Q: The target is the RloB domain-containing protein from Nocardia ninae: MIFCEGINTEHDYLKAVKNLPHVRSNTSVRIELDPDQGAPLTLVQRAVARKQDKEIDECWCVFDVEWPQHHPNSSKAVELANAHGVGLAISNPCFELWLILHHRDHNAYIDTKCAESDSRKLDRREGKHIEAATVYMPLRMHAARRAAVLAKRHASNGNTLPDDNPSSSMYELPRTLERSQENSATDS

The starting minibinder is: GFDELEEAMYAFYEDHGEYAYYLLDLMELAEEIYEESGGGASLKELIYAILEETKDTNPYYFKVAREFLKWYYENGEEYDELYDYYQN

Predicted complex (target, then binder):
Amino acid sequence: MIFCEGINTEHDYLKAVKNLPHVRSNTSVRIELDPDQGAPLTLVQRAVARKQDKEIDECWCVFDVEWPQHHPNSSKAVELANAHGVGLAISNPCFELWLILHHRDHNAYIDTKCAESDSRKLDRREGKHIEAATVYMPLRMHAARRAAVLAKRHASNGNTLPDDNPSSSMYELPRTLERSQENSATDS
Amino acid sequence: GFDELEEAMYAFYEDHGEYAYYLLDLMELAEEIYEESGGGASLKELIYAILEETKDTNPYYFKVAREFLKWYYENGEEYDELYDYYQN
């Protein structure tokens, strides 16, 4: 079960992951996107409540840091998620940083407005939706590599949330979904 | 070296998108091996090193690494004794 702060680009991306042939064909794994958006703490609270359902194995929340105006409730959201085993896919400053990493490296500080503008230029989109299956899915390994390099750099420098701009842990969610086919032991 | 391995793995990924995150993990392993070698390991040496590291520890990563080796040699490289060892 996946809960997102936004409902356009985030949902477009995750629907494309869900529809990848090797993900869609794995009938032992069901992936559900919550249709409602929300602030980080609200998302985590809903995930914690839903995780009590014995039919739900994992819950994930997808949200932004929105640096430099980071939300005071983001720290509470992280603490609550960790206490209840809720997965977090967090992008600093925002999800569009994750989208940028599909197209190129980005190592310098970037604010939300610049990230949104750069992302739109890179994929030439005119609306609020992305062509996730055709543009982003082929590039997701490149993005994951770039995000992992950023994470290592911040760790070496002692930078943590919310001071880890730019970063995204978004790659961990598709990584979990796609590796669920890893072997028959997982299915049996 | 490692840059050549990275390019080769991205080329393999274009036809094997289902291996995206397995290839990512293998690439990171190869990078660690390359750094431990002081930057001297060749692309072939890195491929065989990731095969050796995975053969007894994780059968699915070993499977992906073997398929990458096979793909690499099908693209014009000459076979050698190490190729035969890991494919047989």

A: Every structure and binding effect discussed here comes from computation, with nothing measured.

Q: What does Y22R do in the binder's second helix?

A: It gives a poorer predicted binder, so the starting design remains the reference. Tyr22 rests against the target's Arg179 and Glu182, whereas arginine finds no lasting partner, and the binder's Tyr21 also loses Arg179. A positive charge may be unwelcome beside that target arginine.

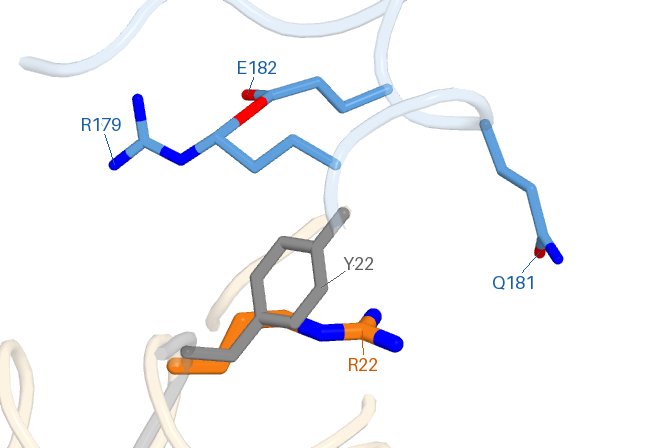
Y22R near Arg179, Gln181 and Glu182, with the old side chain gray, the new one orange and target residues blue. These views use one predicted model apiece and draw its polar contacts as dashes; the description keeps to bonds found in a majority of the models.

Q: What about E18F+Y61K, in a loop and the fourth helix?

A: This candidate is a poorer predicted binder and is dropped. Phe18 touches the target's His22 as glutamate does, but Lys61 replaces a hydrogen bond to the target's Arg179 with a like charge. The binder's Tyr22 and Tyr60 gain hydrogen bonds to Glu182. Repulsion may outweigh those, though neither mutation is isolated.

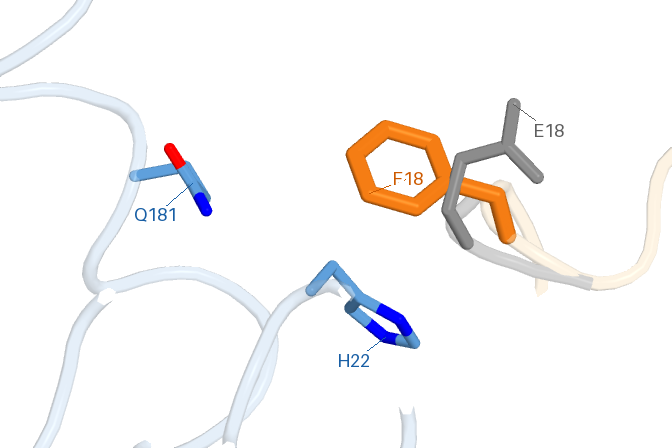
E18F with the target's His22 and Gln181.

Q: And Y21F, in the second helix?

A: The result is a better predicted binder, which becomes the reference. Tyr21 lies among the target's Ala144, Tyr171, Pro174, Arg175, Glu178 and Arg179. Phenylalanine keeps most of these, giving up Tyr171 and Arg179 while reaching Arg140. The site probably prefers a ring without a hydroxyl to accommodate.

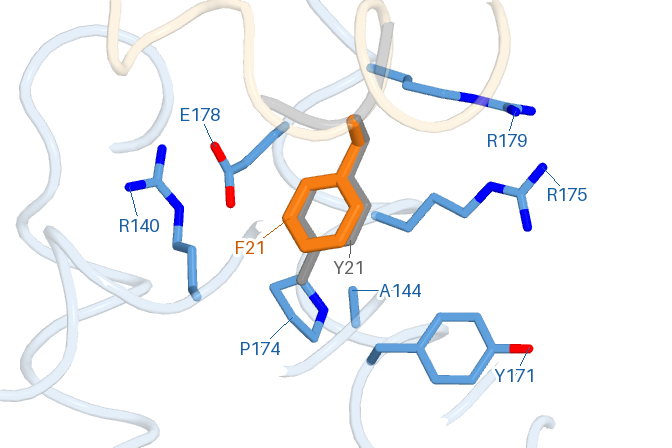
Y21F among target residues including Arg140, Ala144, Pro174 and Arg175.

Q: How does E18Q+K44L fare?

A: Predicted binding is about the same, and the reference stays. Gln18 preserves the loop's contact with the target's His22, while position 44, in the third helix, does not engage the target as either lysine or leucine.

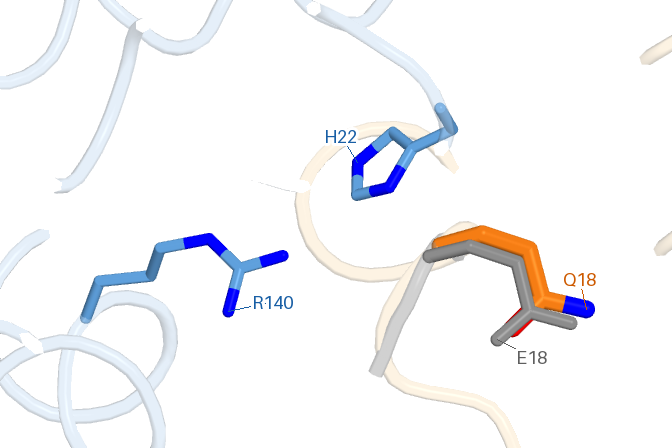
E18Q with the target's His22 and Arg140.

Q: What happens with E6Q+E31D, in the first and second helices?

A: They make a poorer predicted binder and are discarded. Both glutamates form salt bridges with the target's Arg145. Asp31 retains its bridge, but neutral Gln6 only grazes the arginine, and the binder's Tyr13 loses hydrogen bonds to the backbone of Arg140 and Met141. The missing charge is a plausible cause, although shortening residue 31 could contribute.

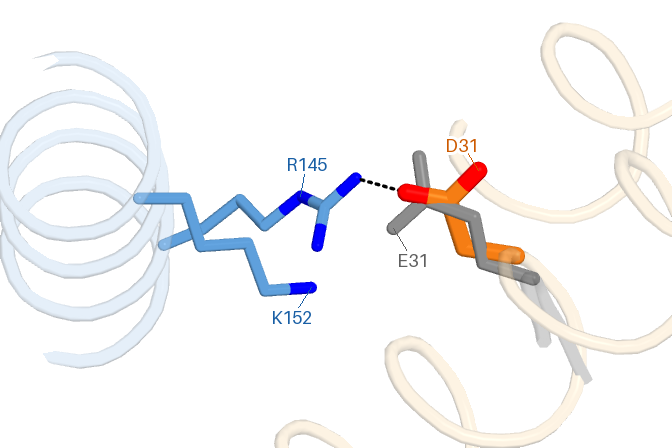
E31D with the target's Arg145 and Lys152.

Q: And Y10E+L24K, in those same helices?

A: This is a far poorer predicted binder, also discarded. In the reference, Tyr10 covers the target's Met141, His142 and Arg145, and Leu24 meets Ala144 and Arg145. The candidate has no reliably modelled placement, so its contacts are unknown. Putting charges into this largely nonpolar packing probably disrupts it, but the blame cannot be divided.

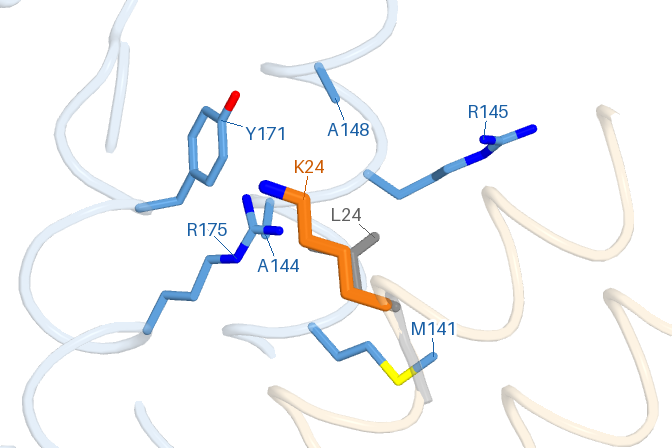
L24K laid onto the earlier design's pose, near the target's Met141, Ala144 and Arg145.

Q: What does E28D do in the second helix?

A: It yields a poorer predicted binder, leaving the reference in place. Glu28 only brushes the target's Arg145 and Ala148, while the shorter aspartate forms a salt bridge with Arg145. That looks favorable, so the contacts do not explain the loss.

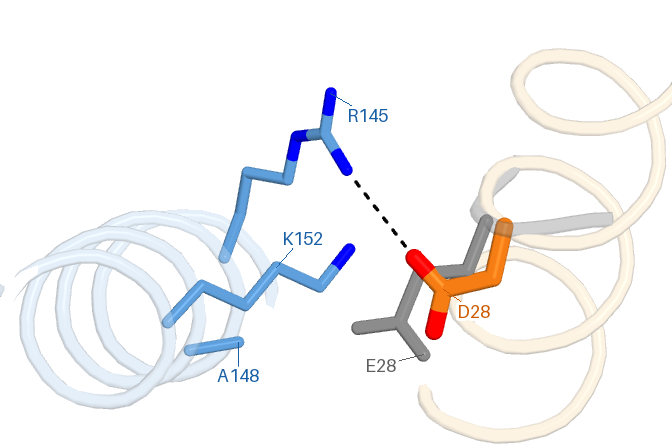
E28D with the target's Arg145, Ala148 and Lys152.

Q: What about Y10F+E28L?

A: Together they give a better predicted binder, and both are carried forward. Phe10 keeps tyrosine's contacts with the target's Met141, His142 and Arg145, and Leu28 just skims Arg145. The binder's Glu35 gains a salt bridge with the target's Lys152. That bridge or the less polar surface may help, but neither mutation can be credited alone.

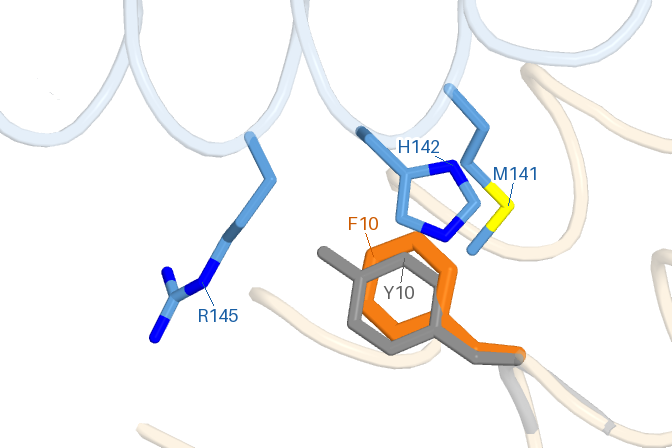
Y10F with the target's Met141, His142 and Arg145.

Q: How does F21L compare?

A: It is a far poorer predicted binder, so Phe21 stays. Leucine retains the target's Pro174 and Arg175 but loses Arg140, Ala144 and Glu178, and the binder's Tyr22 loses a hydrogen bond to the Arg179 backbone. Being hydrophobic seems insufficient without the ring's reach and flat shape.

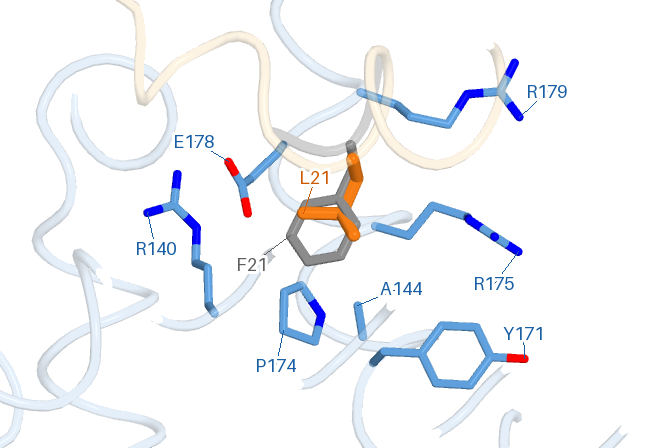
F21L among target residues including Arg140, Ala144, Pro174 and Arg175.

Q: And F21H?

A: Histidine makes a far poorer predicted binder and is not kept. It lies against the target's Arg175, Glu178 and Arg179, losing phenylalanine's contacts with Arg140, Ala144 and Pro174. The binder's Tyr22 also lets go of Arg179. A smaller, polar ring apparently fills this site badly.

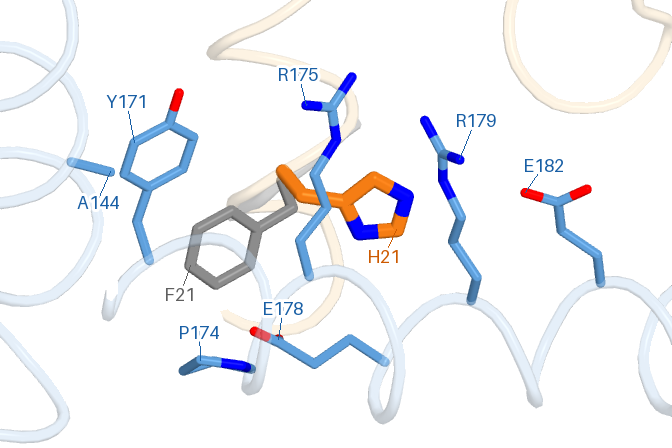
F21H among target residues including Ala144, Pro174, Arg175 and Glu178.

Q: What about F21Q?

A: Measured against the reference's prediction, this is a far poorer predicted binder, and it is dropped. Glutamine touches the target's Pro174 and Arg175 and hydrogen-bonds to Glu178, while the binder's Ala20 picks up Met141. Arg140 and Ala144 go uncontacted, however, and the gains seem unable to replace the ring's packing.

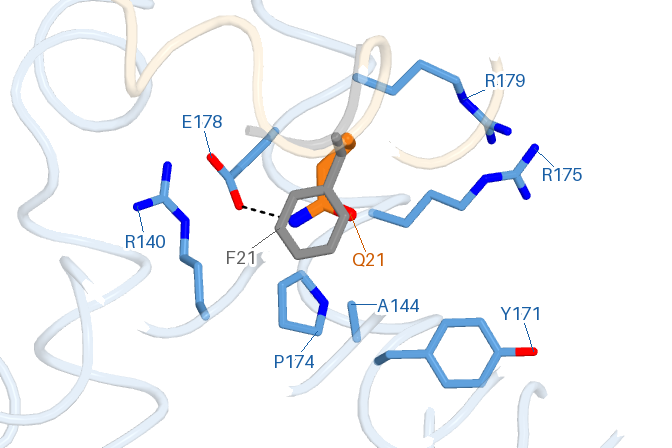
F21Q among target residues including Pro174, Arg175 and Glu178.

Q: What does Y61D do in the fourth helix?

A: It produces a better predicted binder and becomes the reference. Tyrosine's hydrogen bond to the target's Arg179 gives way to a salt bridge. The binder's Phe21 also gains contact with Arg179, and Leu24 with Tyr171. Opposite charges likely help here, consistent with the earlier loss when lysine occupied this position.

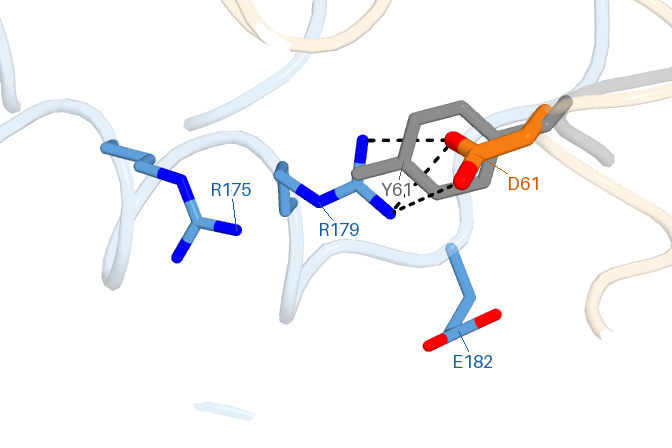
Y61D with the target's Arg175, Arg179 and Glu182.

Q: How does E18Q fare alone?

A: It is an essentially equivalent predicted binder and is not adopted. Glutamine touches the target's His22 as glutamate does, and the binder's Tyr13 gains a hydrogen bond to Arg140. This loop position does not appear to need its charge.

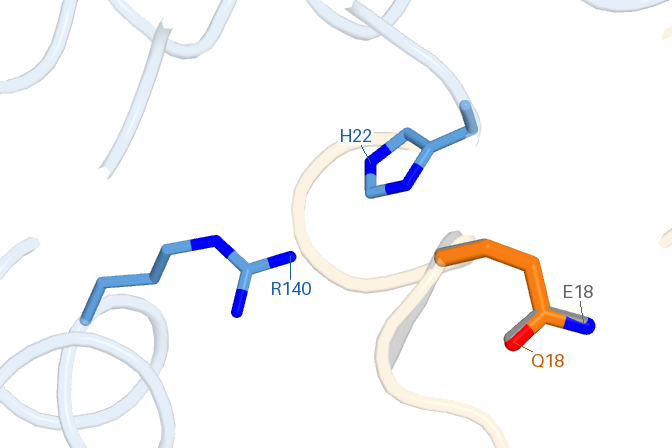
E18Q beside the target's His22 and Arg140.

Q: And E6V, in the first helix?

A: The candidate is a far poorer predicted binder, so Glu6 stays. Valine touches the target's Arg145 but cannot form glutamate's salt bridge. The binder's Glu31 loses its own bridge to Arg145, and Leu24 loses Tyr171. Glu6 may hold the arginine in position for neighboring contacts.

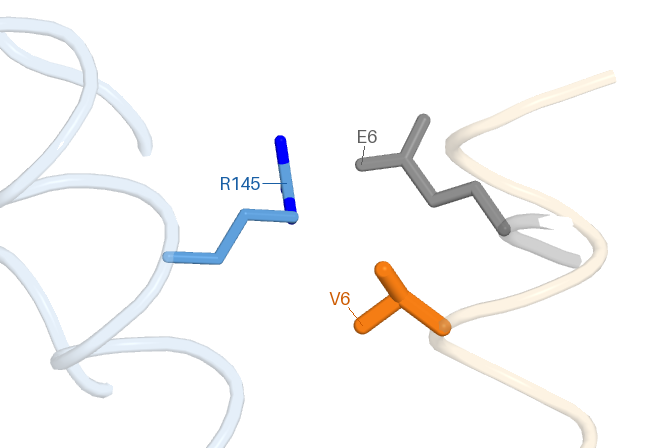
E6V with the target's Arg145.

Q: What happens with L24I, in the second helix?

A: Predicted binding hardly changes, and the reference keeps leucine. Isoleucine still meets the target's Ala144 and Arg145, exchanging Tyr171 for Met141. The binder's Tyr13 trades a hydrogen bond to the Met141 backbone for one to Arg140, and Tyr60 gains one to the Glu182 backbone. Either branched nonpolar side chain seems to fit.

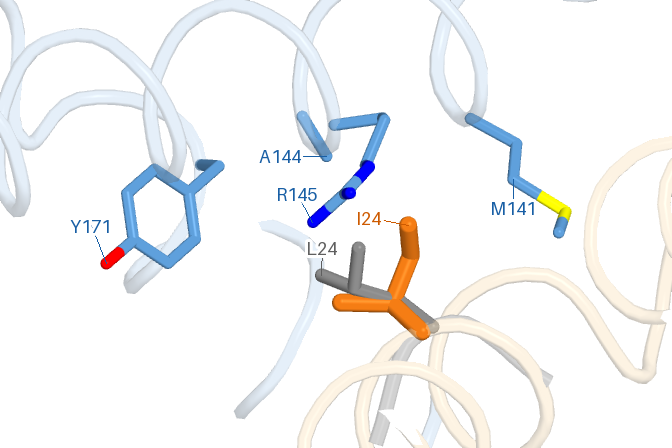
L24I with the target's Met141, Ala144, Arg145 and Tyr171.

Q: What about F21R?

A: Arginine gives a far poorer predicted binder and is set aside. It hydrogen-bonds to the backbone of the target's Arg175, but brings positive charge close to Arg175 and Arg179 and abandons Arg140, Ala144 and Pro174. The binder's Asp25 and Asp61 lose their bridges to Arg179, and Leu28 loses Ala148. Repulsion probably compounds the loss of the ring.

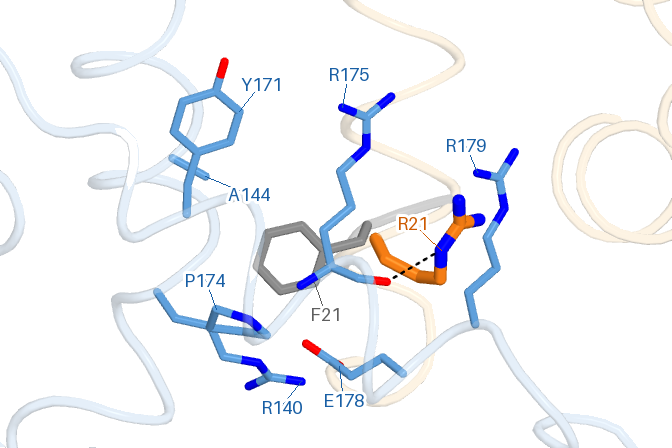
F21R among target residues including Arg175, Glu178 and Arg179.

Q: And F10H, in the first helix?

A: It makes a poorer predicted binder, so Phe10 stays. Histidine keeps the target's Met141 and His142, hydrogen-bonding to the latter, but loses Arg145. The binder's Met27 shifts from Arg145 to Met141, and Tyr13 loses His142. A larger, less polar ring appears more useful than the added hydrogen bond.

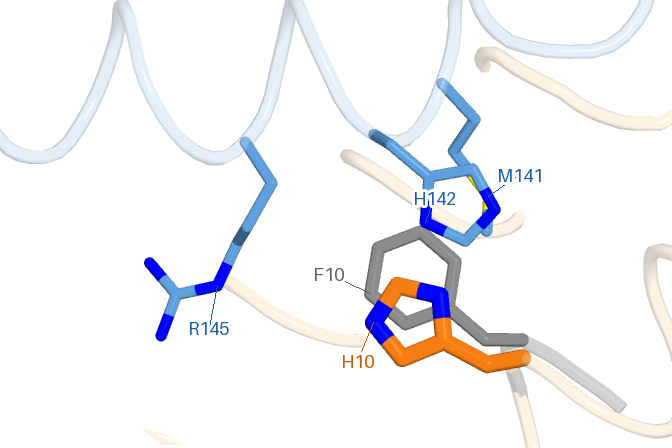
F10H with the target's Met141, His142 and Arg145.

Q: Which design is best overall?

A: The one carrying Y10F+Y21F+E28L+Y61D, a far better predicted binder than the start, with a confidently modelled interface: GFDELEEAMFAFYEDHGEYAFYLLDLMLLAEEIYEESGGGASLKELIYAILEETKDTNPYDFKVAREFLKWYYENGEEYDELYDYYQN

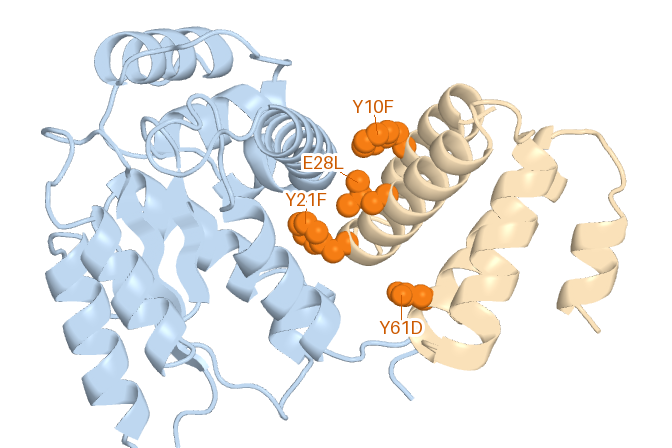
The whole final complex, with the target pale blue, the binder pale orange and side chains that differ from the start as orange spheres.

Q: What does this target want from a binder?

A: The predictions favor nonpolar packing flanked by acidic side chains. Binder position 21 does best with phenylalanine, lying between the target's Arg140, Ala144, Pro174 and Arg175. Position 10 suits a large aromatic ring over Met141 and His142, and position 24 takes leucine or isoleucine. Tyr22 rests against the target's Arg179, and Tyr13, never varied, hydrogen-bonds to the backbone around Pro138.

The target's positive residues are met by the binder's acids: Glu6 and Glu31 for Arg145, Asp25 for Arg175 and Arg179, Asp61 for Arg179, and Glu35 for Lys152. Binder position 18 tolerates losing its charge.

The predictions argue against positive charges near the target's Arg175 and Arg179, removing the acid at position 6, and smaller or more polar replacements for the rings at 10 and 21. A new hydrogen bond or salt bridge does not ensure better predicted binding, as Gln21, His10 and Asp28 show.